Nanobody side chains at the surface of an adhesin domain

The target was an adhesin domain-containing protein from Actinomycetota.

Target sequence: MLITDIEIGKLYVEVNNGKVEVVNLKADDVFLKCCNGSASATNVEVTHVCTLDTLNGMSILEGTITKDASLEVDCENGISEVSDKKKVNCKNDGFAHYMVHCLNGKAVVK

Starting nanobody, numbered sequentially along the chain: EVQLVESGGGVVQPGGSLRLSCAASGFTYSAVFVYWYRQAAGIERELIASIIGDRFRFYVDSVKGRFTISRDNSENTMYLQMNSLRAEDTGLYYCAAFSPESDSARIGPLYWGQGTLVTVSS

Co-folded model of the target and the binder:
Amino acid sequence: MLITDIEIGKLYVEVNNGKVEVVNLKADDVFLKCCNGSASATNVEVTHVCTLDTLNGMSILEGTITKDASLEVDCENGISEVSDKKKVNCKNDGFAHYMVHCLNGKAVVK
Amino acid sequence: EVQLVESGGGVVQPGGSLRLSCAASGFTYSAVFVYWYRQAAGIERELIASIIGDRFRFYVDSVKGRFTISRDNSENTMYLQMNSLRAEDTGLYYCAAFSPESDSARIGPLYWGQGTLVTVSS
């Protein structure tokens, strides 16, 4: 599922098996949930919270995020990676928040 | 018809505590985004706390460590525990929620309660 080039208030997408991908989105809140596969956000700017939550597989955040946003990246069983460019966001306490979570697999912020 | 009804507001001294409740009804699916807002006189309504899904909680800096948002899905009720209250917490407190109206619904309106008044005064 691909969502691109849009401005909206609230976006919620849940898939059981497969891939959810959002590209070039401005919103207040975004919640992408995947059971088996991947949840991906590229160039997603939010006024409040962007949450990626994958049970088995990958959660991927990349590209432009809201200026000075805080970032939390966590994979409970697996690997968490944050690019050097976005490591500063892990220390921010901004109004906008990004949560990149995976239970089993990999949580990646590029 | 979706309805949100807040309760638990009142008058409390600085340093005191209140617990707000928000009873939800009429949703076809459980609320996905759940919020508390507050509005002081002469100021725009501000978001103060949120739950995304069942577990991801977020707070603005002015309430971090003092307020706790929670929900009980078995009773379709959201709560805001407010501790260490200050005069600047005085205002009308609203709950708000977003729920999908079908399996394919991905956007939609935010539903609002009517508010419950909290007054913090010595």

Every structure and binding outcome here is a prediction, with no experimental measurement behind it.

We begin with F33Q and R55Y, together predicted to diminish binding greatly. In the starting design, our baseline, the binder's F33 in CDR1 lay against target K10, L11, D29 and F31, while R55 in CDR2 formed a salt bridge with target E76. With both ring and charge gone, the variant could not be placed reliably.

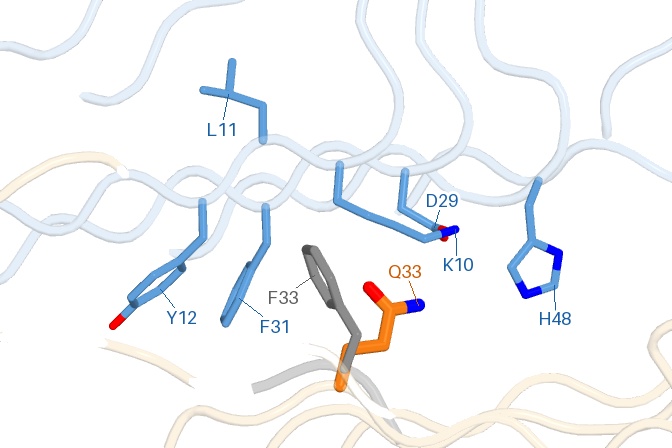
F33Q overlaid on the baseline pose near target K10, D29 and F31, with the old side chain gray, the new orange and target residues blue. In every panel, a dashed line is a polar contact in that particular model; the text goes by what most predictions agree on, which may be fewer bonds.

Round two tried S50R and F58M, and the predicted effect was strongly negative. The binder's S50 had hydrogen-bonded to target H48, and its F58 had covered target V49 and H97. No dependable complex emerged, so crowding by the long arginine is only a possibility.

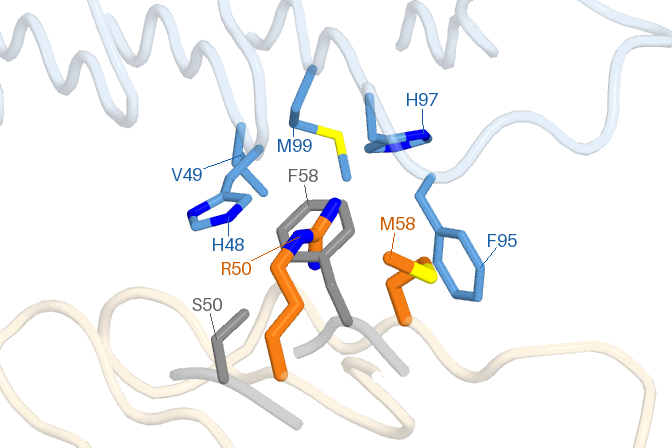
S50R and F58M beside target H48, V49 and H97.

Next came F33D, Y35H and R55Q, heavily disfavored by the calculation. The binder's Y35 had touched target K10 and hydrogen-bonded to D29. The new geometry was uncertain, but an aspartate at binder position 33 could have repelled that same acidic residue.

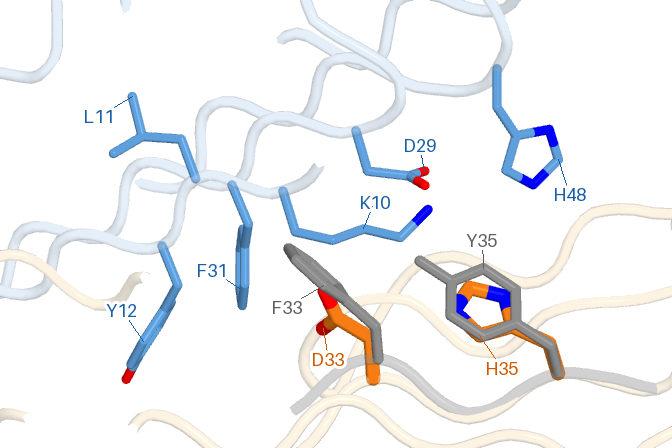
F33D and Y35H overlaid on the baseline pose near target K10, D29 and F31.

In round four, F56L with L110I was predicted to bind far more weakly. The binder's F56 had spanned target T51, D53, M99 and H101, and its L110 had met target K10. Leucine may have covered that broad patch poorly, though there was no trustworthy structure to confirm it.

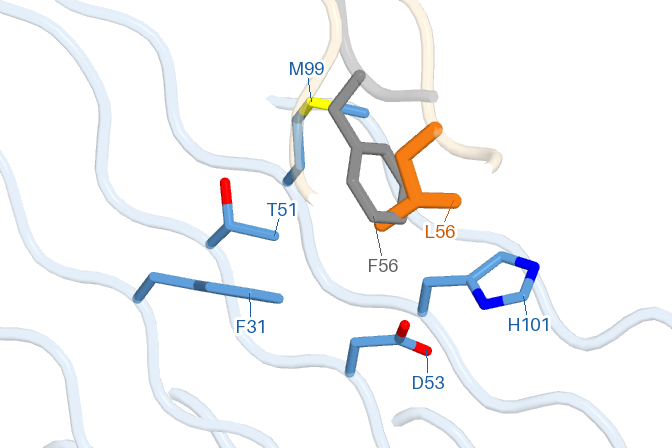
F56L among target T51, D53, M99 and H101.

Round five combined F33M, G53W and F56Y and was predicted to be deleterious. The new tryptophan reached target Y12, F31, K33 and D53, and the tyrosine hydrogen-bonded to D53 but lost H101. Methionine kept target F31 and gained Y12 while giving up K10, L11 and D29, and the binder's V32 also left target F31. The added contacts apparently did not repay the losses.

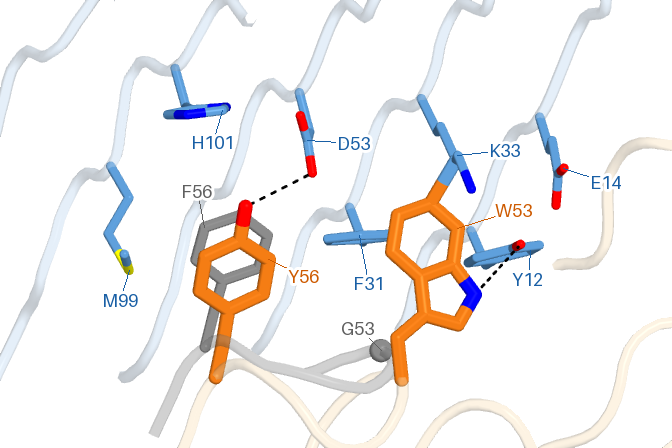
F56Y and G53W near target Y12, F31, K33 and D53.

For V32E, F58Y and Y59N in round six, the predicted effect was sharply negative. The binder's V32 had rested on target Y12 and F31, whereas its Y59 had no lasting partner. A charge against those rings could be costly, but the binding mode was unresolved, and the other replacements may have contributed.

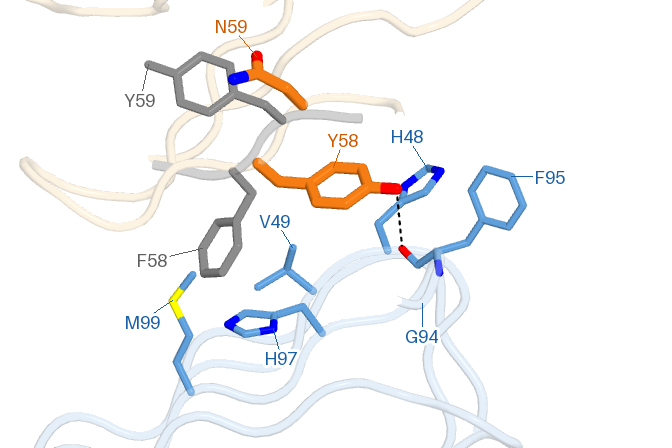
F58Y and Y59N near target H48, V49 and H97.

Round seven brought F33L, I52R and I107T, predicted to diminish binding severely. The binder's F33 and I52 had shared target F31, while its I107 only grazed the surface. The variant found no convincing position, perhaps because this hydrophobic cluster lost a ring and acquired a charge. The starting design was still the baseline.

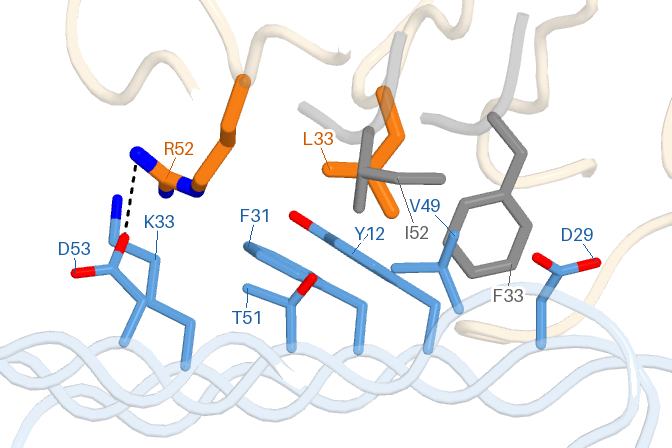
F33L and I52R around target D29, F31 and V49.

Round eight brought F98W and S104G, both in CDR3, predicted to boost binding. Phenylalanine had touched only target K10, and the larger tryptophan kept that contact while extending to Y12. Binder position 104 made no stable contact before or after. The wider ring is a plausible explanation, although glycine could also have altered the loop. Both replacements entered the baseline.

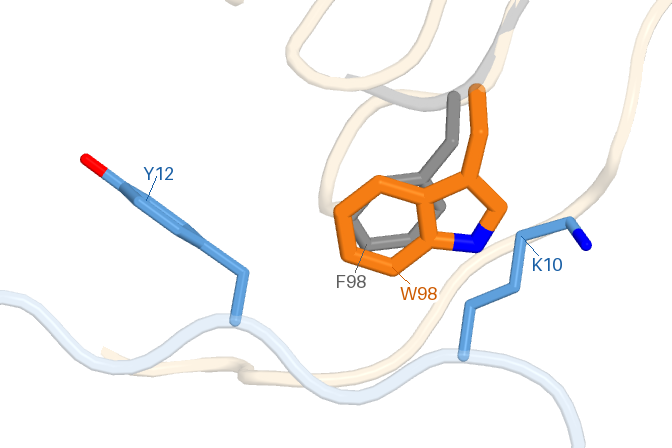
F98W beside target K10 and Y12.

In round nine, F58V, R106Y and P109A were favored by the calculation. The smaller valine still met target V49 and H97, and the binder's I52 now reached V49 too. The binder's R106 had lain along target M1, Y12 and V13, with a backbone hydrogen bond to Y12. Tyrosine instead settled against target I8 and L11, nonpolar side chains that may suit a ring. Binder position 109 stayed out of steady contact, and I107 lost its contact with target I8. All three replacements were carried forward, their separate contributions unknown.

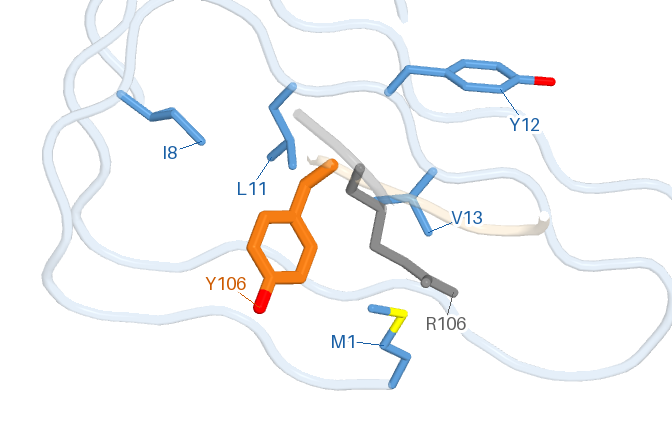
R106Y near target M1, I8, L11 and Y12.

With Y35H, S50H and P100Q, round ten was predicted to bind more weakly than this updated baseline. The binder's Y35 had hydrogen-bonded to both target K10 and D29, but the shorter histidine held only K10. Binder position 50 traded its hydrogen bond to target H48 for packing against H48 and V49, while position 100 stayed on target Y12. The lost polar links may explain the decline.

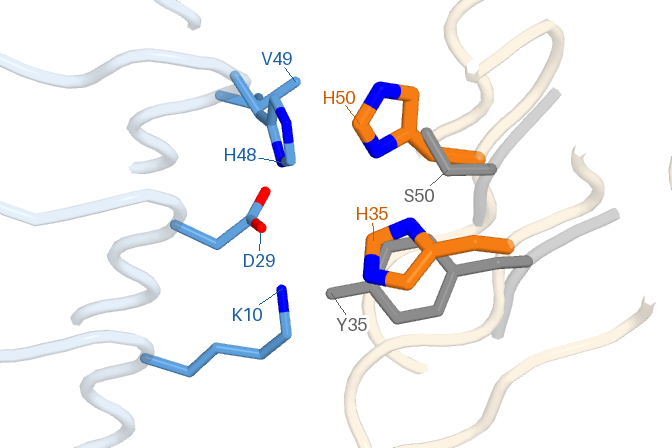
Y35H and S50H with target K10, D29, H48 and V49.

Round eleven, I52D with V58M and A105Y, was predicted to be highly deleterious. Aspartate gained a hydrogen bond to target T51, but it abandoned F31 and brought negative charge close to D29. Methionine preserved valine's contacts, and tyrosine leaned on target Y12. Elsewhere, the binder's V32 lost target F31, and its S50 lost the bond to target H48. Repulsion and poorer coverage of F31 seem the likeliest causes.

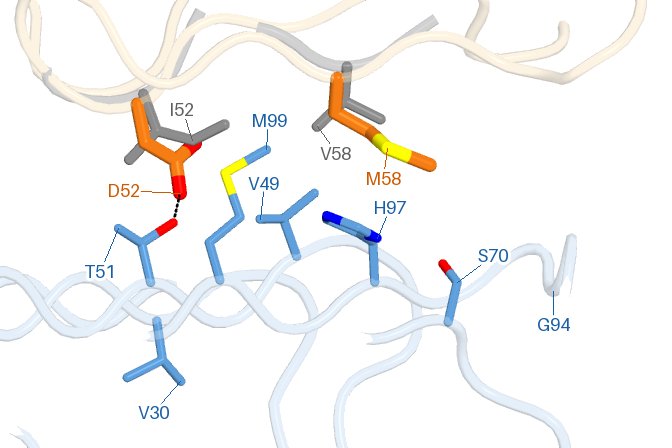
I52D and V58M near target V49, T51 and H97.

Then came I52Y, W98F and A105N, with a large negative predicted effect. These removed the tryptophan spanning target K10 and Y12, and put a bulky ring where isoleucine had fitted against target F31 and V49. Either could have mattered, but the modelled complex was too uncertain to show new contacts.

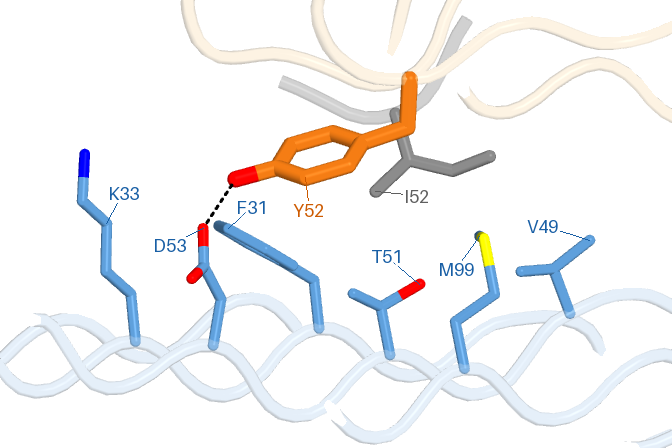
I52Y beside target F31, V49 and T51.

In round thirteen, V58H, S102R and A105S were predicted to be neutral. Histidine retained target V49 and H97, arginine found no regular partner, and serine, like alanine, merely brushed target Y12. The binder's I52 lost target V49, and its R55 lost a salt bridge it had by then formed with target D53, with little apparent net cost. The baseline stood.

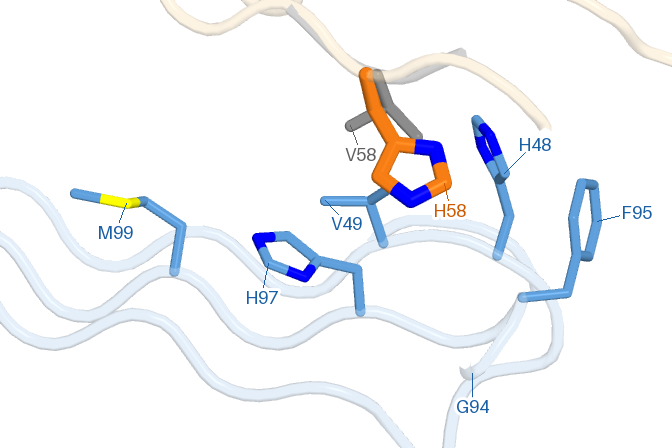
V58H near target V49, H97 and M99.

Round fourteen tried R57T, S102R and L110E, and the set was predicted to be beneficial. The binder's L110 had by now only skimmed target K10, whereas glutamate formed a salt bridge with it. Threonine lightly touched target M99, arginine again had no steady partner, and the binder's F33 gained target V30. The charge pair is the most evident explanation, though it was never tested alone. This became the baseline.

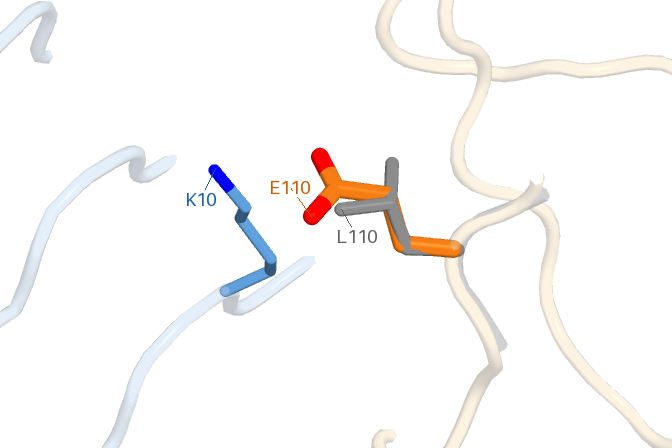
L110E beside target K10.

I52W and P100Q followed in round fifteen and were strongly disfavored by the calculation. Tryptophan kept target F31 and V49 and added D29, while glutamine picked up target Y12. The binder's F56 gained target F31, and its F33 lost target V30. These contacts do not readily explain so large a decline.

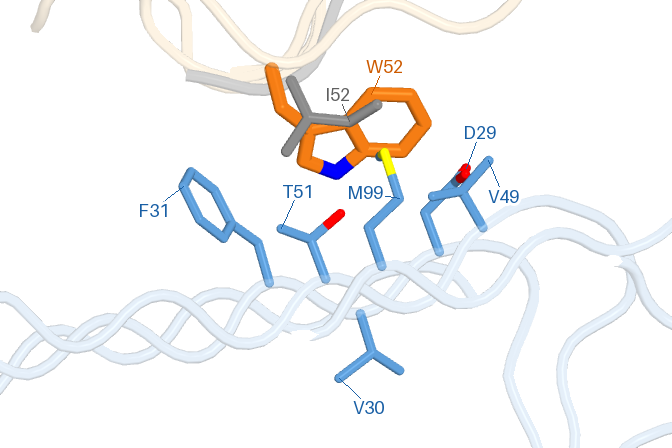
I52W among target D29, F31 and V49.

Round sixteen combined F33R, Y35K and W98E, predicted to diminish binding drastically. The binder's three rings had together covered target K10, Y12, D29, V30 and F31. Charged side chains might look complementary to K10 and D29, yet no credible arrangement resulted, suggesting that charge could not substitute for the aromatic surfaces.

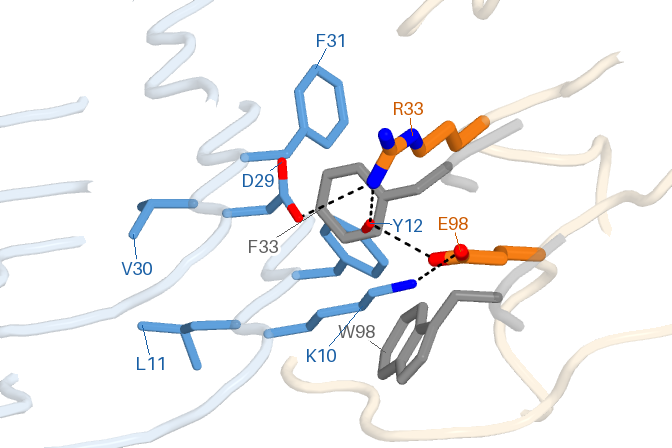
F33R and W98E near target K10, Y12, D29 and F31.

The best design was therefore the baseline from round fourteen, predicted to bind far more tightly than the start. It carried R57T, F58V, F98W, S102R, S104G, R106Y, P109A and L110E.

Final sequence: EVQLVESGGGVVQPGGSLRLSCAASGFTYSAVFVYWYRQAAGIERELIASIIGDRFTVYVDSVKGRFTISRDNSENTMYLQMNSLRAEDTGLYYCAAWSPERDGAYIGAEYWGQGTLVTVSS

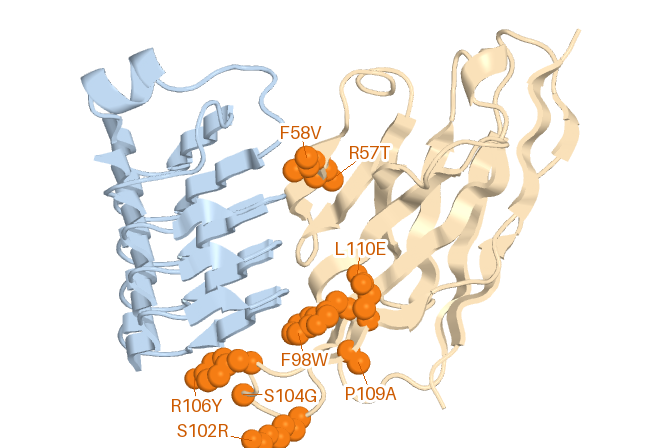
The whole final complex, with the target pale blue, the binder pale orange and side chains differing from the start as orange spheres.

So what does this target want? The predictions favor a hydrophobic center, with binder V32, F33 and I52 around target F31, and binder F56 across target T51, D53, M99 and H101. Around target K10, they favor a tyrosine at binder position 35 that also bonds to target D29, a tryptophan at 98 that also reaches target Y12, and a glutamate at 110 to pair with the lysine. The favored design also sets binder Y106 against nonpolar target M1, I3 and L11, and binder R55 against target D53. Binder position 58 appears more tolerant, accommodating valine or histidine against target V49 and H97.

The predictions argue against removing the rings at binder positions 33, 35 and 56, replacing I52 with anything charged or aromatic, or enlarging S50. Since every round changed several residues, these preferences remain inferences, and extra contact alone was no guarantee of tighter predicted binding.